Reading a minibinder's interface with a DUF343 protein

The target is a small protein from Planctomycetota containing DUF343, a domain of unknown function, and the sequence used here may be only one domain of the whole protein.

Target sequence: MITPDILPILRCPSNGGQLTLADESLIQRVNQAIRDGNARDQLDERVTDPIEGGLINSPADRLYPIRGGIPTLIVDEAIGLTGISEAE

The binder is a minibinder of 94 residues that begins as: DNGESYLRMTIDEDKGEGIFDVRLSKVRKKPFAFKTRIKKYSLIITIDKNGKVEIDAFDKNDNKIKVDDDFDVDVDTKEDDYFYPIIITIKLKQ

Modelled complex:
């Protein structure tokens, strides 16, 4: 489970940068993109499973999903945010 | 939190090896878990409030497997006045 006291120790597995928690608005937009077939991971594979939360890298271009309270700290599975975050 | 608690990971995809360098404050009273991957295996690494490490491994189809069947696992937990410094080394068996 990710709580505010754990967040500062987490680092992006790709570049070592700080991670932040996605807000509910972003989670809803990511889940809509998943439902629409528009969410892609870093291998350009379609993301099909909804998320309960996410950790955003420093450039805010990818999100590491949180499902069942467990962050997936896997570079290839990060969800690309470029089209999603700009649509707000 | 001070700057001494951390999680750092190094994964060598070609060798199928992962090193997870974890330093958790002793004042933390909750378990911490994260998911990672080595080759086609998913791994959930859980560290309880006392610094004890449990590793759950899953194959490419999400079937749970015994981690020791496919990996050599080493957990080195040091003792420090304020932290549990833990190094977890997970190597795919050849």

The site joins two stretches of the target, mostly loop with a little helix. One, near the N terminus, includes Asp5, Ile6, Ile9, Leu10, Arg11 and Pro13. The other runs from Ile70 through Pro71, Thr72, Leu73 and Ile74 to the acidic pair Asp76 and Glu77. The binder's third strand lies along this second stretch, while its first strand and the loop around its Arg28 meet the N-terminal one.

Every structure and binding outcome here comes from a structure prediction model, and none is measured. Mutations are always in the binder, and each mutant is compared with the parent sequence, meaning the best design up to that point.

Mutant 1. What happens when we change lysine 35 to isoleucine, serine 42 to lysine and isoleucine 87 to phenylalanine? Result: predicted binding is stronger. Position 35, in the third strand, keeps its backbone hydrogen bonds to the target's Pro71 and Leu73, while its side chain moves from the target's Thr72 and Ile74 to Ile70 and Thr72. Isoleucine suits both a strand and greasy neighbours. In the fourth strand, Ser42 had no lasting contact, but Lys42 forms a salt bridge with the target's Glu77. Position 87 stays off the interface, and the binder's Ser5 now rests against the target's Ile9. We cannot divide the credit among the three mutations, and all pass into the new parent sequence.

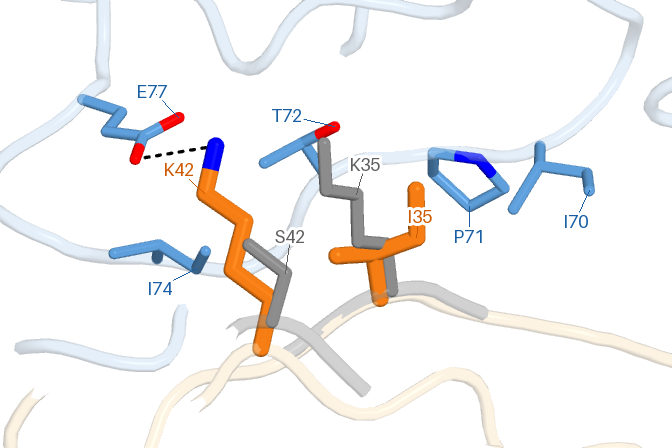
Lysine 35 to isoleucine and serine 42 to lysine beside the target's Ile70, Pro71, Thr72, Ile74 and Glu77, with old side chains gray, new ones orange and target residues blue. Dashes in these pictures mark polar contacts in a single prediction; the text goes by what most predictions agree on, which may be fewer bonds.

Mutant 2. How does the second strand respond to changing leucine 24 to phenylalanine? Result: the mutant is less likely to bind, by the model. Leucine grazes the target's Ile9, and phenylalanine grazes its Ile6 instead. The larger ring buys no firm packing, though such faint contacts hardly explain the decline.

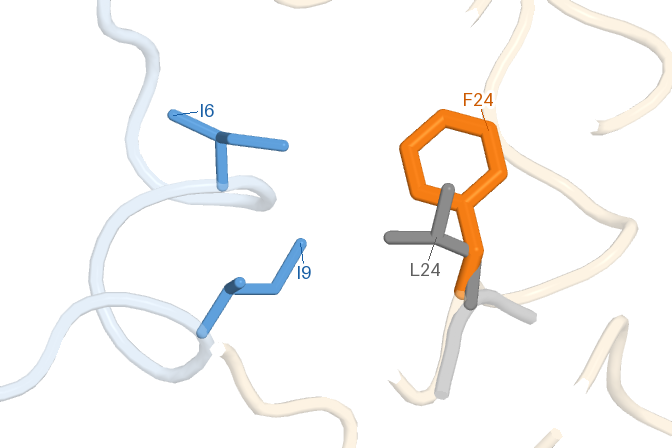
Leucine 24 to phenylalanine, with the target's Ile6 and Ile9.

Mutant 3. Suppose we change serine 5 to valine and alanine 33 to isoleucine? Result: the pair is predicted to be damaging. Val5 gives up serine's packing against the target's Ile9 and only brushes its Ile6 and Leu7. Ile33, in the third strand, keeps the target's Ile70 and also reaches Met1. The binder shifts: its Leu7 gains the target's Leu10 and its Thr36 bonds to the target's Leu73 backbone, but its Arg28 and Phe32 let go of Ile6 and Leu10, respectively. The extra bulk may push the binder into a poorer fit.

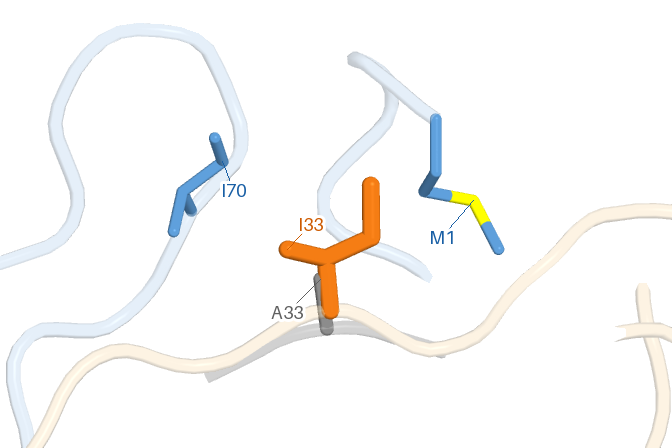
Alanine 33 to isoleucine, with the target's Met1 and Ile70.

Mutant 4. What comes of changing lysine 30 to serine, in the loop before the third strand? Result: this mutant is superior by the score and becomes the parent sequence. Lysine has no settled contact, and serine only just reaches the target's Ile6. That is too little to explain the gain, but a small, uncharged residue may suit the shape of this loop.

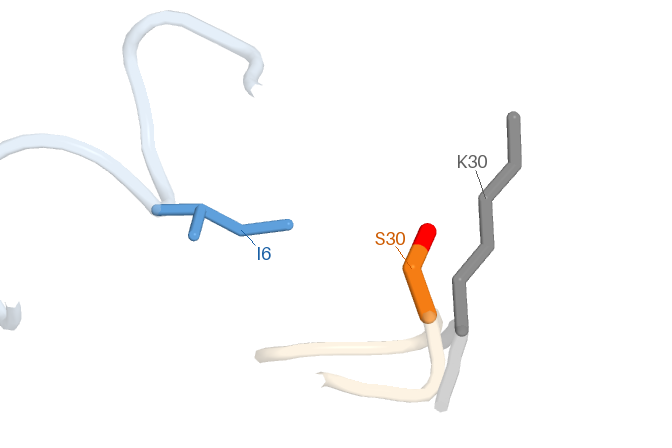
Lysine 30 to serine, with the target's Ile6.

Mutant 5. Now take arginine 28 to leucine together with phenylalanine 32 to glutamine: what follows? Result: the mutant is far less likely to bind, and the model cannot place it with confidence. In the parent sequence, Arg28 lightly touches the target's Asp5, Ile6 and Ile9, while Phe32 lies against its Ile6, Ile9 and Leu10. Putting a polar amide in place of the ring on that hydrophobic patch is the likelier cause, although neither mutation is tested alone.

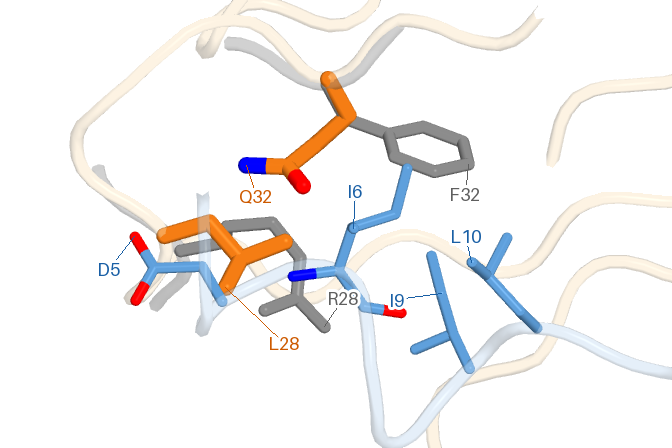
Phenylalanine 32 to glutamine and arginine 28 to leucine, with the target's Asp5, Ile6, Ile9 and Leu10.

Mutant 6. What about glutamate 4 to isoleucine, isoleucine 35 to proline and arginine 37 to aspartate? Result: the set is predicted to be severely damaging, and no reliable complex emerges. Each mutation could contribute. Isoleucine cannot replace the salt bridge from Glu4 to the target's Arg11. Proline lacks the backbone NH that position 35 needs to pair fully with the target's Pro71 and Leu73. Aspartate brings a negative charge to where Arg37 bridges the target's Asp76 and Glu77.

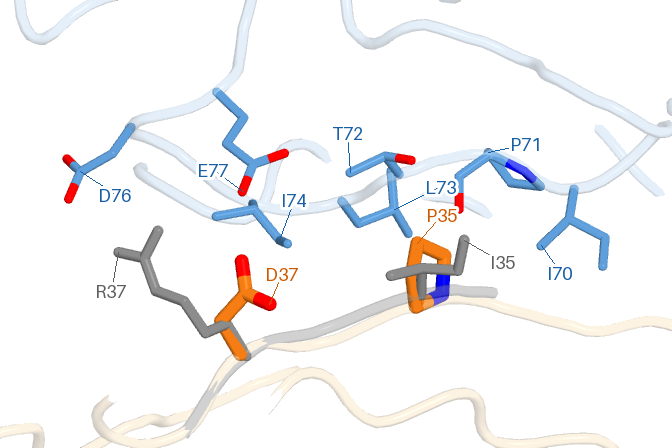
Isoleucine 35 to proline and arginine 37 to aspartate, with the mutant laid onto the parent sequence's pose beside the target's Ile70 to Ile74, Asp76 and Glu77.

Mutant 7. What does arginine 37 to asparagine do by itself? Result: predicted binding is weaker. Asparagine still lies against the target's Ile74, but it is short and neutral, and the salt bridges to Asp76 and Glu77 disappear. Because this is a single mutation, we can reasonably infer that arginine's charge and reach matter beyond its packing.

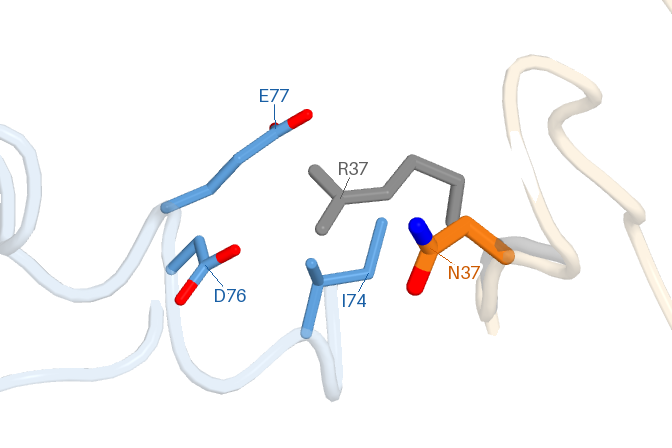
Arginine 37 to asparagine, with the target's Ile74, Asp76 and Glu77.

Mutant 8. How does the first strand take leucine 7 to histidine? Result: the mutant is inferior by the score. Leu7 makes a backbone hydrogen bond with the target's Ile9. His7 rests against the target's Ile9 and Leu10 without that bond, and the binder's Glu4 loses its salt bridge to the target's Arg11. The new packing seems a poor exchange for the interactions that hold this end of the binder in position.

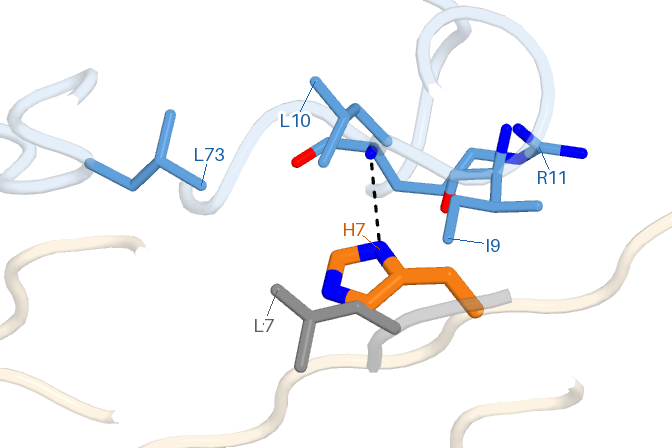
Leucine 7 to histidine, with the target's Ile9, Leu10, Arg11 and Leu73.

Mutant 9. What if we change lysine 42 to glycine? Result: predicted binding is much weaker. The salt bridge to the target's Glu77 goes, and across the interface the binder's Phe32 comes away from the target's Leu10. Glycine is also a poor strand former, so the drop may reflect a looser sheet as well as a missing charge.

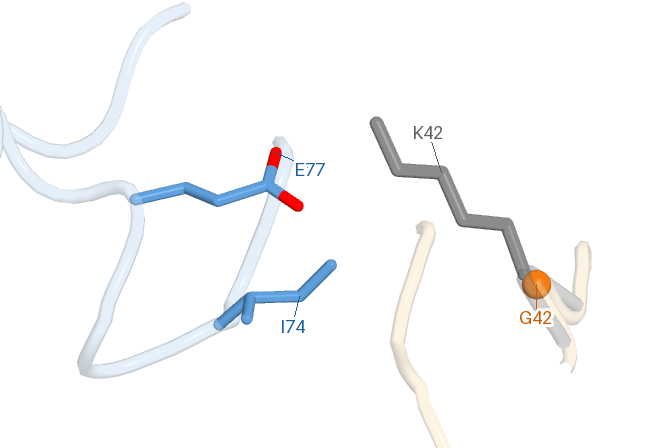
Lysine 42 to glycine, with the target's Ile74 and Glu77.

Mutant 10. Where does arginine 37 to tyrosine leave us? Result: the model rates this mutant far less likely to bind and finds no dependable arrangement for it. Tyrosine is large but neutral, so it cannot form arginine's salt bridges to the target's Asp76 and Glu77. It fares worse than the equally neutral asparagine, which suggests that the rigid ring also fits badly beside the target's Ile74.

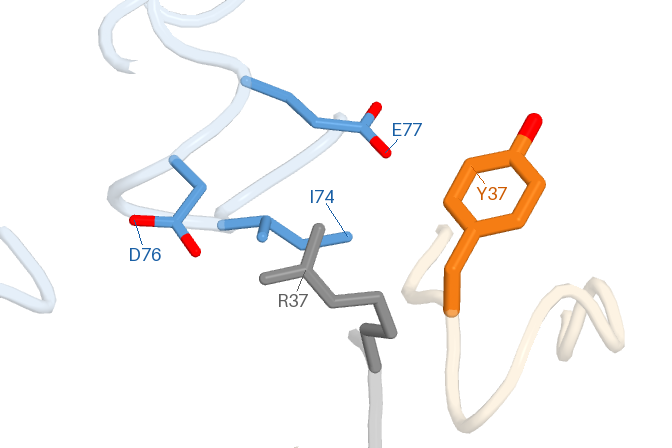
Arginine 37 to tyrosine, with the target's Ile74, Asp76 and Glu77.

Mutant 11. Back in the loop, what is the effect of proline 31 to isoleucine? Result: it is predicted to be highly damaging. Proline only skims the target's Ile6, and isoleucine makes no lasting contact. The binder's Lys29 gains a backbone hydrogen bond to the target's Asp5, and its Ser30 bonds to the target's Thr3, so the contacts do not account for the loss. Proline's restricted backbone may help set the loop's shape just ahead of Phe32.

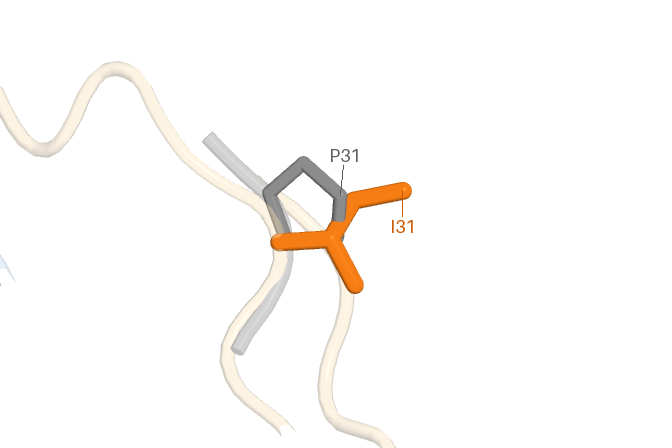
Proline 31 to isoleucine, with no target residue near enough to be drawn.

Mutant 12. Consider methionine 9 to phenylalanine, arginine 28 to lysine and phenylalanine 34 to leucine: how do they fare? Result: the mutant is far inferior by the score. Phe9 still meets the target's Pro13 and Leu73, and Leu34 still meets Leu73, while Lys28 loses arginine's light contacts. The binder's Glu4 also parts from the target's Arg11, and its Phe32 from Leu10. Swaps that preserve chemical character may still disturb the fit, though we cannot tell which one does so.

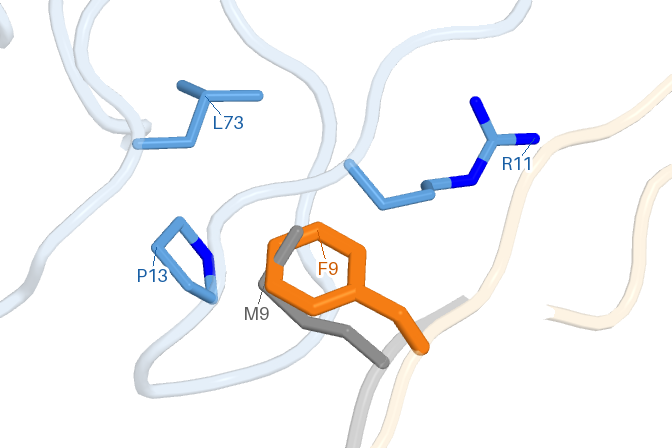
Methionine 9 to phenylalanine, with the target's Arg11, Pro13 and Leu73.

Mutant 13. What do tyrosine 6 to arginine and arginine 37 to methionine produce together? Result: predicted binding is far weaker. Arg6 lies more closely against the target's Ile9 than tyrosine does, but the bridge from the binder's Glu4 to the target's Arg11 is lost. Met37 keeps the target's Ile74 and forfeits the salt bridges to Asp76 and Glu77. This agrees with a need for positive charge at 37, although position 6 may share the blame.

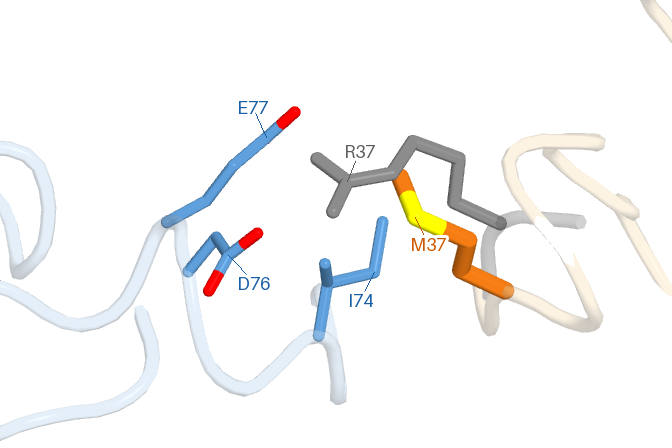
Arginine 37 to methionine, with the target's Ile74, Asp76 and Glu77.

Mutant 14. And if we change serine 30 to arginine? Result: by the model, binding becomes much less likely. A faint contact with the target's Ile6 gives way to equally faint ones with its Met1 and Thr3, which explains little. Since serine outperforms both lysine and arginine here, this loop position appears to disfavor long, positive side chains.

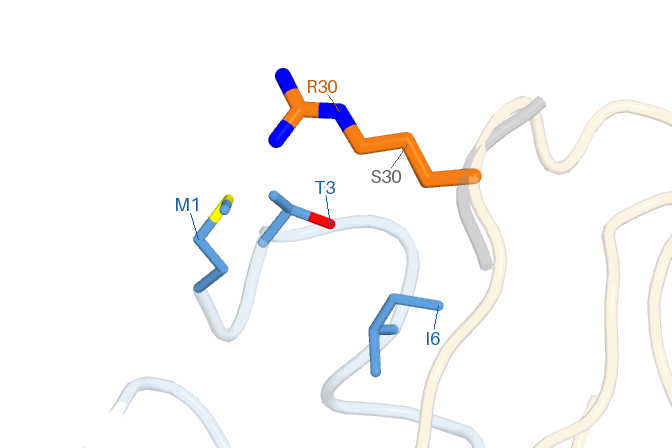
Serine 30 to arginine, with the target's Met1, Thr3 and Ile6.

Mutant 15. What should we expect from tyrosine 6 to tryptophan with alanine 33 to glycine? Result: the combination is predicted to be very damaging. Trp6, like tyrosine, only grazes the target's Ile9. Without alanine's methyl group, position 33 goes from packing against the target's Ile70 to skimming Ile70 and Pro71. The binder's Glu4 and Met9 also lose the target's Arg11 and Pro13, respectively. Glycine may loosen the third strand, but its effect cannot be separated from tryptophan's.

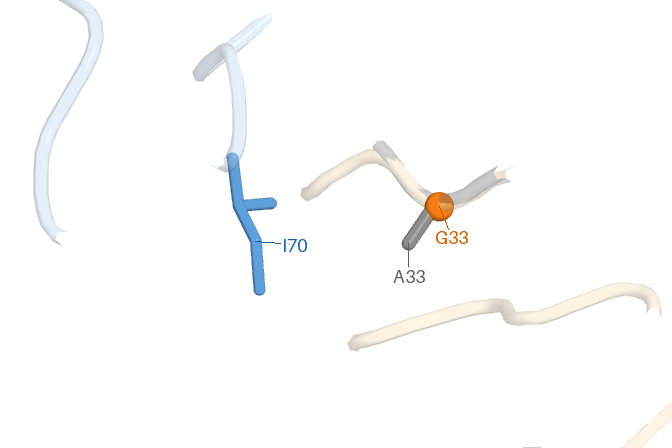
Alanine 33 to glycine, with the target's Ile70.

Mutant 16. How is threonine 36 to leucine received? Result: it is greatly inferior by the score, and the model settles on no trustworthy complex. Thr36 has only slight contact with the target's Leu73 and Ile74, so lost packing is an unlikely explanation. It sits between the binder's Ile35 and Arg37, where a larger side chain with less preference for strands might upset both neighbours.

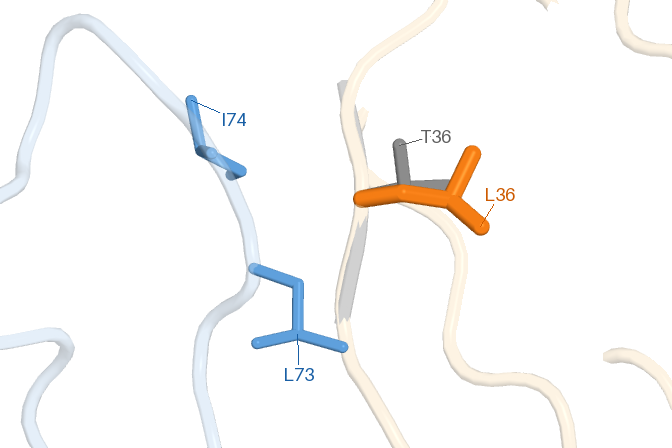
Threonine 36 to leucine, with the target's Leu73 and Ile74.

Mutant 17. What follows from phenylalanine 32 to arginine plus phenylalanine 34 to threonine? Result: predicted binding is drastically weaker, and the binder's placement becomes uncertain. In the parent sequence, Phe32 covers the target's Ile6, Ile9 and Leu10, and Phe34 lies against its Leu73. A charged side chain and a small polar one are probably poor partners for this hydrophobic surface.

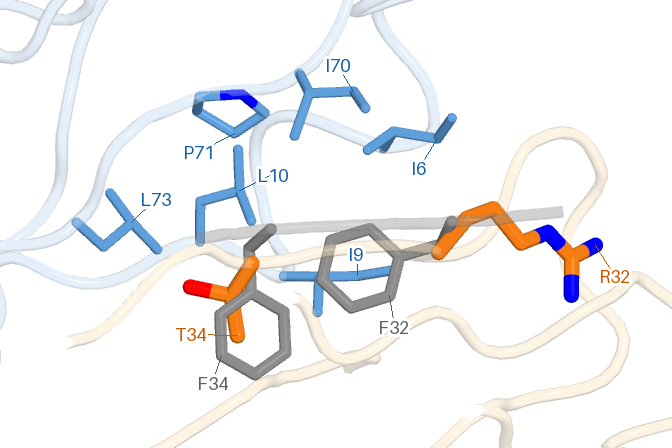
Phenylalanine 32 to arginine and phenylalanine 34 to threonine, with the mutant laid onto the parent sequence's pose beside the target's Ile6, Ile9, Leu10, Ile70, Pro71 and Leu73.

Mutant 18. What happens with methionine 9 to glutamine and aspartate 81 to asparagine? Result: the pair is predicted to be advantageous, and both mutations are kept. Gln9 retains the packing against the target's Pro13 and turns methionine's contact with Leu73 into a hydrogen bond to that residue's backbone. The binder's Ser5 trades its contact with the target's Ile9 for a backbone hydrogen bond to Arg11. Loop position 81 stays clear of the target, so glutamine, similar in length to methionine but able to hydrogen bond, is the more plausible contributor, though it is not tested alone.

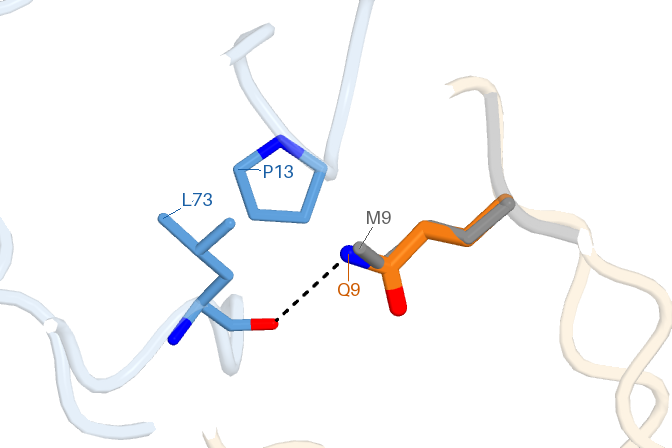
Methionine 9 to glutamine, with the target's Pro13 and Leu73.

Mutant 18 is the best design overall, with a confidently modelled interface and predicted binding far stronger than at the start. It carries Gln9, Ser30, Ile35, Lys42, Asn81 and Phe87.

Final sequence: DNGESYLRQTIDEDKGEGIFDVRLSKVRKSPFAFITRIKKYKLIITIDKNGKVEIDAFDKNDNKIKVDDDFDVDVDTKEDNYFYPIFITIKLKQ

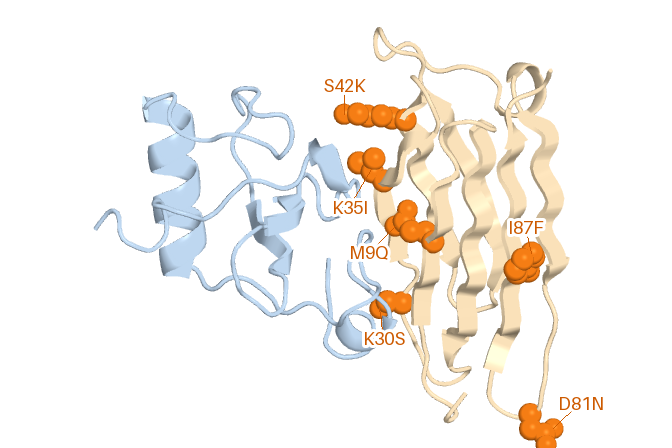
The whole final complex, with the target pale blue, the binder pale orange and the side chains that differ from the start as orange spheres.

So what does this target want from a binder? The predictions favor a strand that pairs with the backbone of the target's Pro71 and Leu73, with isoleucine at binder position 35 against the target's Ile70 and Thr72. They favor phenylalanine at 32 over the target's Ile6, Ile9 and Leu10, another at 34 on its Leu73, and alanine at 33 beside its Ile70. Long, positive side chains belong at the acidic pair, with arginine at 37 reaching the target's Asp76 and Glu77 and lysine at 42 reaching Glu77. Near the binder's N terminus, the best design has Glu4 bridging the target's Arg11, Leu7 bonded to the backbone of its Ile9, and Gln9 bonded to the backbone of its Leu73.

The predictions argue against removing the positive charge at 37, putting polar residues on the hydrophobic patch, and placing glycine or proline in the contacting strands, though some of this evidence comes from combined mutations. They also favor keeping Leu24, Ser30, Pro31 and Thr36, where even a lightly touching residue is costly to replace.